# A nanobody interface with a bacterial cupin domain-containing protein

The starting design was a 121-residue nanobody that lay against strands and loops of a bacterial cupin domain-containing protein, using its framework as well as CDR2 and CDR3. All structures and binding outcomes described here were computed, and none rests on a measurement.

Target sequence: MKVPYLIAAAAFCFGMSSPLMAAETDKPEHIVITPDEFVWVDGPAGLPSGTKVAILEGDPSKAGPFTLRLKVPANYKIQPHWHPAIEHVTVLDGIFHMGMGDKFDESLGKILPVGSFAVMPIKSHHYAWTGNEAATIQLHGVGPWGITYVNPSDDPRKQKK

Starting design: EVQLVESGGGLVQPGGSLTLSCAASGSISRFDMMAWYRQAPGKKRELVAGIEATGYKFYMDSVKGRFTISRDNAKNSVYLQMNSLRAEDTAVYYCTADILTGLGNKWLRYWGQGTLVTVSS

A model of the two together, with the target as the first chain:
Amino acid sequence: MKVPYLIAAAAFCFGMSSPLMAAETDKPEHIVITPDEFVWVDGPAGLPSGTKVAILEGDPSKAGPFTLRLKVPANYKIQPHWHPAIEHVTVLDGIFHMGMGDKFDESLGKILPVGSFAVMPIKSHHYAWTGNEAATIQLHGVGPWGITYVNPSDDPRKQKK
Amino acid sequence: EVQLVESGGGLVQPGGSLTLSCAASGSISRFDMMAWYRQAPGKKRELVAGIEATGYKFYMDSVKGRFTISRDNAKNSVYLQMNSLRAEDTAVYYCTADILTGLGNKWLRYWGQGTLVTVSS
Repeated sequence: MKVPYLIAAAAFCFGMSSPLMAAETDKPEHIVITPDEFVWVDGPAGLPSGTKVAILEGDPSKAGPFTLRLKVPANYKIQPHWHPAIEHVTVLDGIFHMGMGDKFDESLGKILPVGSFAVMPIKSHHYAWTGNEAATIQLHGVGPWGITYVNPSDDPRKQKK
Repeated sequence: EVQLVESGGGLVQPGGSLTLSCAASGSISRFDMMAWYRQAPGKKRELVAGIEATGYKFYMDSVKGRFTISRDNAKNSVYLQMNSLRAEDTAVYYCTADILTGLGNKWLRYWGQGTLVTVSS
């Protein structure tokens, strides 16, 4: 996915015969969207199934800033993993939980209610979960971003369905 | 070193009320997060409500409007007022208290022994 927003803008200028100087010379555009305009799809393959994601800005797989919203269902666990880019997490709804280290242990994690903020440094090992309540979080960073599990057997991309 | 002691559990009829109390003792003068968890028979322990040292409160959805968490920082105590109790609220209730060391990258959670709440007619 090259430019995730306003791709249809290429047809926007046809009536004036304006040249489309799309991705080669394109200027940054304002992103001003309301929740009704978000596009929700199934979450990335690197996370266990059940999440929904809306990309608000950029492309996390590419260089450059990205912002996304993630709906995390109740009783959801993300085993210890790390990212190649710094990750900023903001809790927007529900109760989220995060812990640090190589072993998933709910007793050592921190409770993150609405308004909580966390910064995951590059390659820091962390895990996350929800209890009986779902959560919505916003992730922001500068890509390329990705997920590498501490134990490869925890990687959903490597597991048979 | 640090001990948490719950009290106030007991048998109550549906629609009734109970107040749980938890007092922390030891040489620690301040806790960050204090919370209540519960564990019903055959189920996993779950977070019920939490309260930060600043007084910010949060609840699981199933108890919102029925339960109220509060704390007394001078006494290192946390309370859970439980109203409109239902059979599904039957559980052992545990209090917790967290101590943060540094800027949120290390912490310890202390657990009480638990107090049984039974909601039965």

Numbering is sequential along each chain rather than by an antibody scheme, and residues are the binder's unless marked as the target's. Framework L47 and CDR2 residues Y56 and F58 together covered a nonpolar patch of target I95, I111 and P113. In CDR3, W107 and R109 hydrogen-bonded to the backbone around target G109. Framework E46 and D61 bonded to target N132 and E133, respectively, although D61 lay near the like charge of target E133, as did K44 near target K77.

Each step applied one or more swaps to the template, the best design up to that point, and was compared with it.

## The nonpolar patch and the neighbouring backbone

F58Q/R109E was predicted to be a strongly affinity-reducing change. F58 had covered all three patch residues, while R109 had bonded to target G109 and leaned on target I111. The variant could not be placed reliably, and the loss of the ring could not be separated from the reversal of charge.

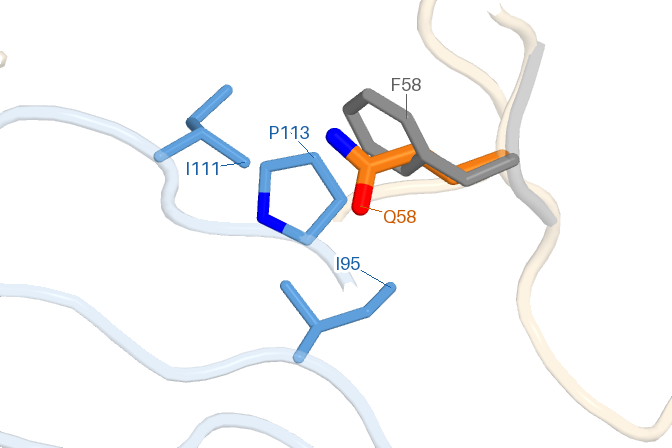
F58Q overlaid on the template's pose beside target I95, I111 and P113, with the old side chain gray, the new one orange and target residues blue. In every panel, a dashed line is a polar contact in that particular model; the text counts only contacts that most of the models share.

For M33W/F58V, the predicted call was reduced binding. M33, in CDR1, had only grazed target I111, whereas F58 had spanned the patch. Valine may have been too short to replace the ring, but no dependable structure emerged, and the bulky tryptophan could also have contributed.

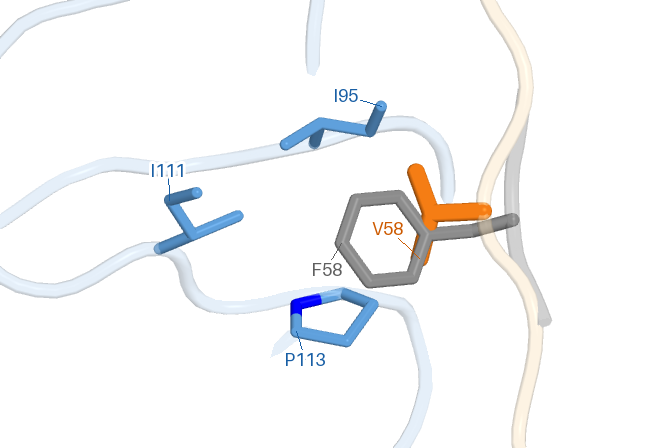
F58V overlaid on the template's pose, with target I95, I111 and P113.

With N105K/W107N, modelled binding was much lower. In CDR3, N105 had merely brushed target M100, but W107 had rested against target M100, L108, G109 and K110, bonding to the backbone of target L108 and G109. Losing the broad indole surface was the likelier cause, although the swaps came together and the new geometry was uncertain.

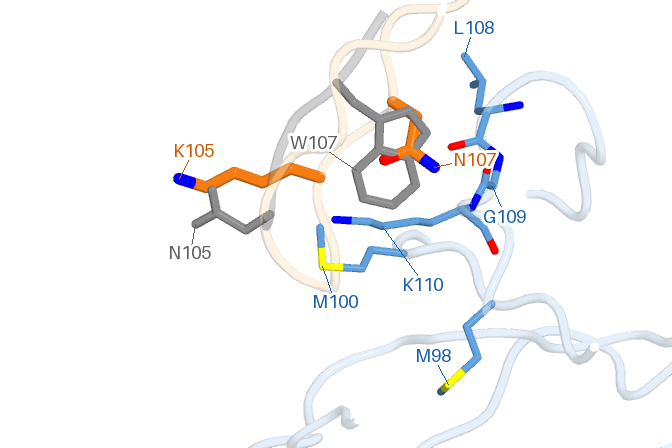
N105K/W107N overlaid on the template's pose, with target M98, M100, L108, G109 and K110.

The computed verdict on E52I/Y56I was unfavorable. Both CDR2 residues had met target P113, E52 marginally and Y56 more fully. Aromatic rings often stack well on proline, which isoleucine may have failed to imitate, but no trustworthy pose was available to confirm this.

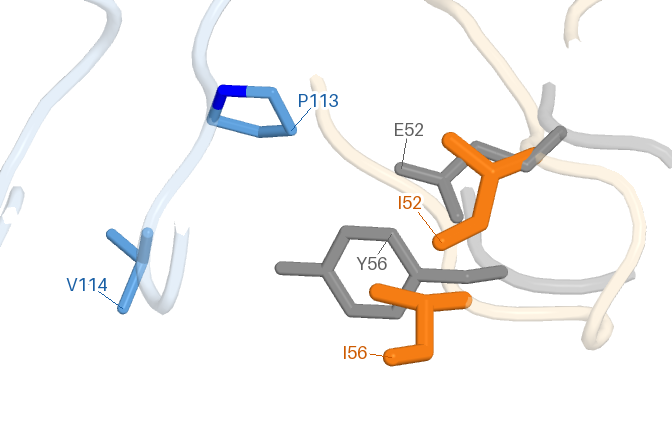
E52I/Y56I beside target P113 and V114.

Carrying R109A, the binder was expected to attach far less firmly. Alanine can neither donate a side-chain hydrogen bond nor reach as far as arginine. Although the variant's placement was unresolved, this single swap suggested that the contacts with target G109 and I111 had mattered considerably.

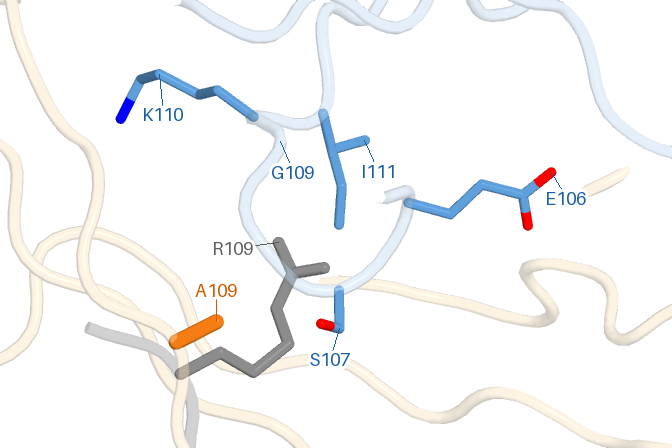
R109A beside target E106, S107, G109, K110 and I111.

## CDR2 around target P113

With Y56F/Y59W in place, the binder was predicted to underperform the template, still the starting design. The first swap removed a hydroxyl from the ring on target P113, and the second enlarged a residue that had scarcely reached target I95. The complex could not be modelled with confidence, and the old contacts did not explain the decline.

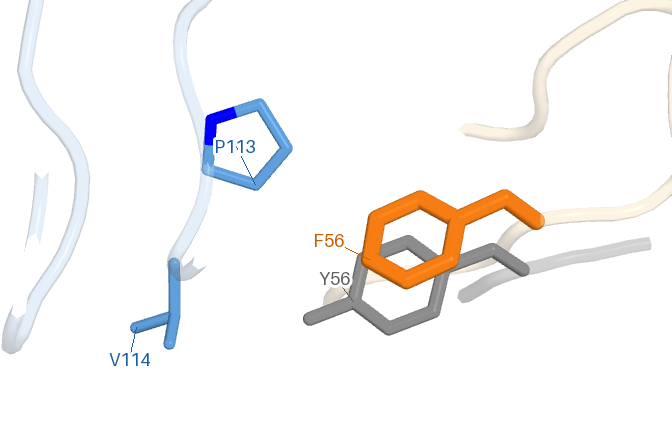
Y56F beside target P113 and V114.

Y56R/L103S was an affinity-enhancing change in the predictions and became the template. Position 56 exchanged packing on target P113 for a hydrogen bond to the backbone of target V114, a plausible role for arginine's long polar side chain. Position 103, in CDR3, had no lasting target contact before or after. Elsewhere, framework Y37 gained contact with target I111, and framework W111 settled against target S107 and bonded to its backbone. Neither swap could be credited alone.

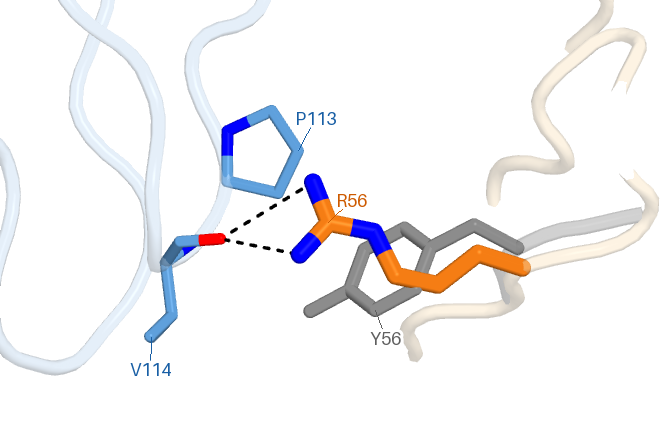
Y56R beside target P113 and V114.

For F58Y, the predicted call was sharply reduced binding. The swap added only a hydroxyl to the ring covering target I95, I111 and P113, yet left no convincing pose. A polar group may have been costly to accommodate against this nonpolar surface.

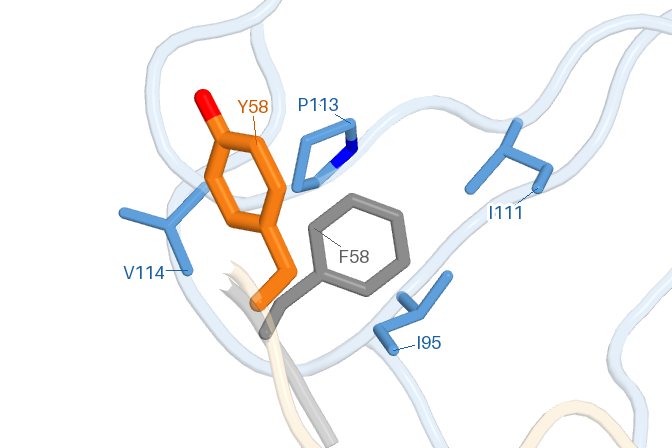
F58Y beside target I95, I111, P113 and V114.

## CDR1 and CDR2 along target K110 to V114

With M33Q, modelled binding was much higher, and the variant became the template. Methionine had only skimmed target I111 and P113, whereas glutamine lay against target K110 and I111 and hydrogen-bonded to the latter's backbone. Its amide probably satisfied a strand backbone group that methionine could not. R109 also gained bonds to the backbone of target E106 and S107, and K44 no longer sat near target K77. The gain came despite Y37 leaving target I111 and F58 leaving target I95.

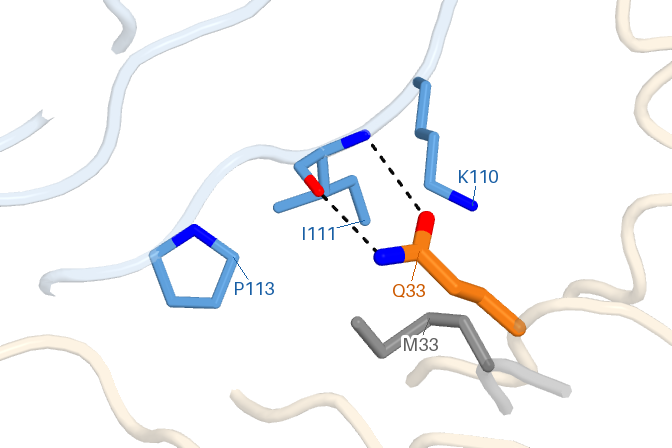
M33Q beside target K110, I111 and P113.

The computed verdict on R56K/F58Y was strongly unfavorable. Lysine kept the charge but lost arginine's bond to target V114, while Y58 still covered target I111 and P113. K44 again approached target K77, and W107 traded packing on target G109 for target M100. Since F58Y had been harmful alone, the lost hydrogen bond was not necessarily the main cause.

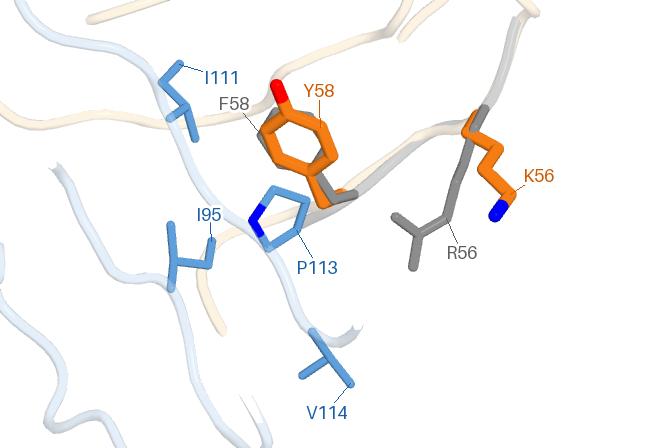
R56K/F58Y beside target I95, I111, P113 and V114.

Carrying F58R, the binder was expected to hold the target far less firmly. A flexible, charged side chain replaced the ring on target I111 and P113. No reliable arrangement was found, but the result fitted a preference for a wholly nonpolar aromatic residue here.

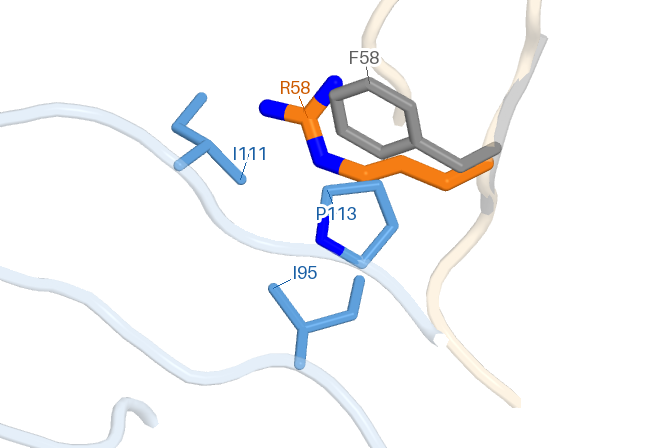
F58R overlaid on the template's pose, with target I95, I111 and P113.

With D32W in place, the binder fell far short of the template in predicted binding. This CDR1 aspartate had formed a salt bridge with target K110, which tryptophan replaced with packing alone. Q33 also lost its contact with that lysine, M60 with target E133, and W107 its packing on target G109. New contacts of Y37 with target I111 and W107 with target M100 did not compensate, suggesting that the charge pair was worth more than added bulk.

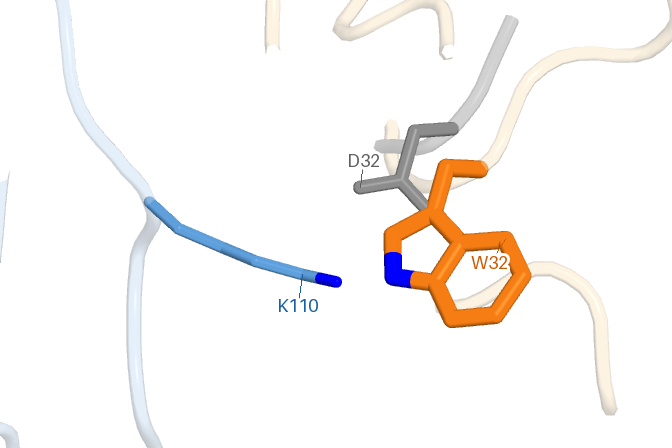
D32W beside target K110.

Q33Y/R56M was computed to be a strongly affinity-reducing change. It removed the side chains that had bonded to the backbone of target I111 and V114, respectively. Tyrosine may have been too large for glutamine's place, though the paired swaps and an unsettled pose left the cause open.

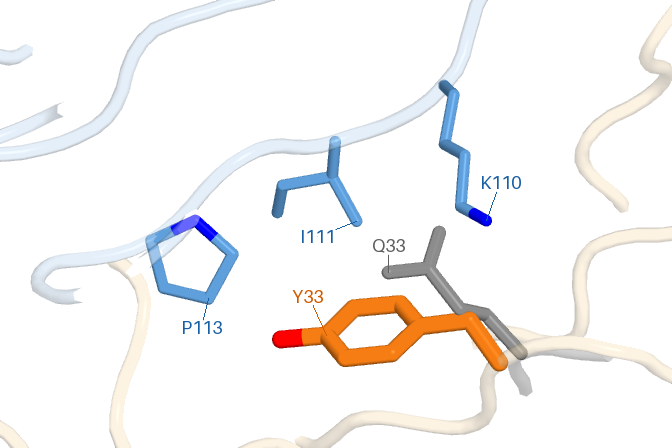
Q33Y beside target K110, I111 and P113.

## CDR3 and the flanking CDR2 contacts

For R56Y/I99P, the predicted call was enhanced binding, and both swaps passed into the template. The restored tyrosine gave up the bond to target V114 and returned to target P113. Position 99 made no persistent target contact in either form, yet W107 gained packing on target M98 and G99, and Y37 regained target I111, while R109 lost its bonds to target E106 and S107. Proline may have helped shape CDR3 by restricting its backbone, but its effect was not isolated.

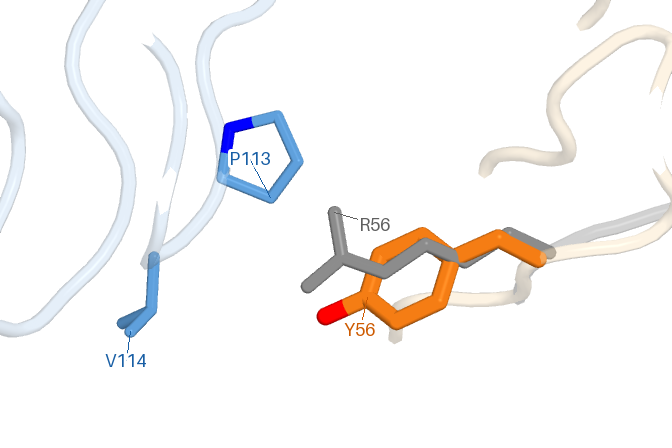
R56Y beside target P113 and V114.

With T101S/R109E, modelled binding was much lower. T101 had made no stable target contact, whereas R109 had lain on target L108 and bonded to the backbone of target G109. The variant's position was uncertain, but glutamate's inability to donate a side-chain hydrogen bond offered a likely explanation.

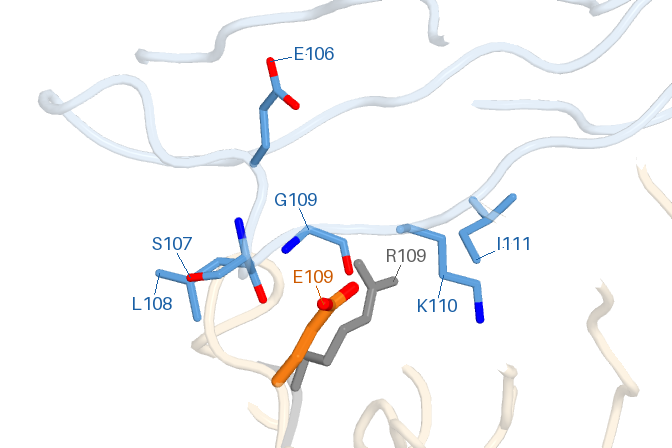
R109E overlaid on the template's pose, with target E106 through I111.

The computed verdict on W107H/R109Y was strongly unfavorable. Tryptophan had spanned target M98, G99, M100, G109 and K110, of which the smaller histidine retained only the lysine. Y109 lay along target G109 to I111, its hydrogen bond moving from the first of these to the last. D98 gained a salt bridge with target K110, while W111 lost its bond to target S107. The new contacts apparently could not replace those surrendered.

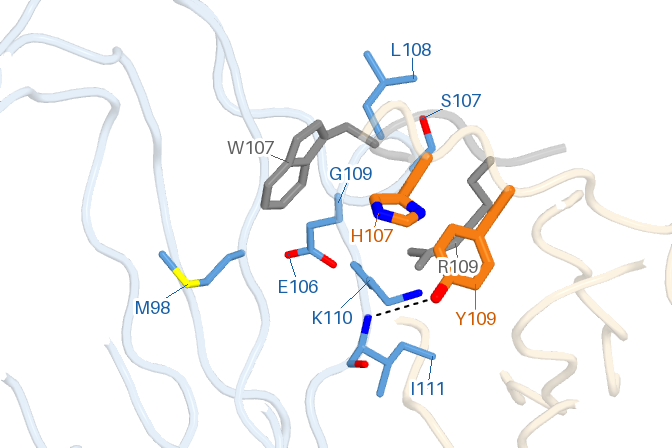
W107H/R109Y beside target M98 and E106 through I111.

Carrying Y59F/R109K, the binder was expected to attach about as firmly as the template, which was retained. Position 59 stayed at the fringe of target I95. Lysine preserved the contact with target L108 and the bond to target G109 and also reached target S107, while M60 lost target E133. Another long, positive hydrogen-bond donor thus seemed an adequate substitute for arginine.

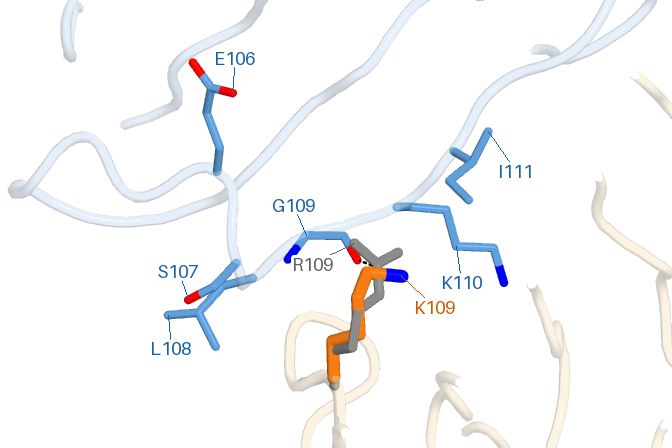
R109K beside target E106 through I111.

With F58V/R109T in place, the binder was predicted to underperform the template by a wide margin. Short, branched residues replaced both the ring on target I111 and P113 and the arginine at target L108 and G109. Either could have lacked the necessary reach, and no credible pose distinguished their effects.

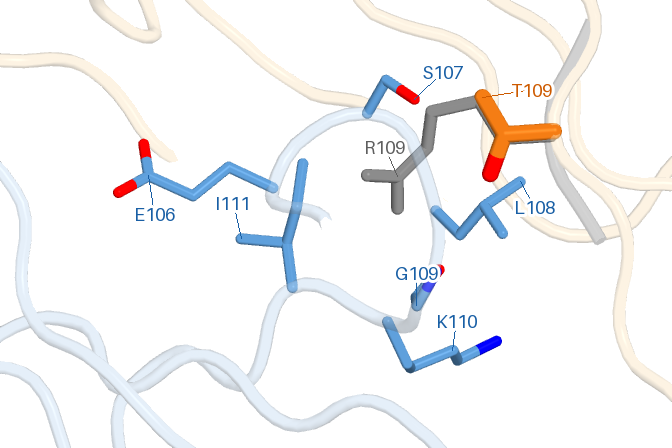
R109T overlaid on the template's pose, with target E106 through I111.

## The interface as a whole

The best design was the template produced by R56Y/I99P. With position 56 back at tyrosine, it differed from the start by M33Q/I99P/L103S. Its predicted binding was far better than the start's, and its interface was modelled with confidence.

Final design: EVQLVESGGGLVQPGGSLTLSCAASGSISRFDQMAWYRQAPGKKRELVAGIEATGYKFYMDSVKGRFTISRDNAKNSVYLQMNSLRAEDTAVYYCTADPLTGSGNKWLRYWGQGTLVTVSS

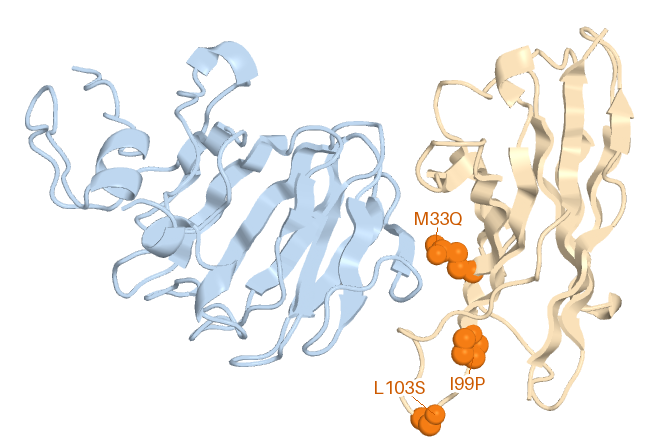
The final complex, with the target pale blue, the binder pale orange and side chains that differ from the start as orange spheres.

The predictions favored a binder that combined nonpolar packing with hydrogen bonds to the target's backbone. They favored phenylalanine at 58 over target I111 and P113, and the broad ring of tryptophan at 107 across target M98 to M100, G109 and K110. The preferred polar partners were glutamine at 33 for the backbone of target I111, aspartate at 32 for the charge of target K110, and arginine or lysine at 109 for the backbone of target G109. Framework Y37, E46, L47, M60, D61 and W111 added contacts but were never varied. Tyrosine and arginine at 56 each appeared in an improved design, always alongside a CDR3 swap, so neither was clearly preferred.

The changes most clearly to avoid, each predicted to be costly alone, were a hydroxyl or positive charge at 58, truncation at 109, and tryptophan in place of the salt bridge at 32. Paired swaps also argued, less directly, against large aromatics at 33, smaller residues at 58 and 107, and an acidic residue at 109.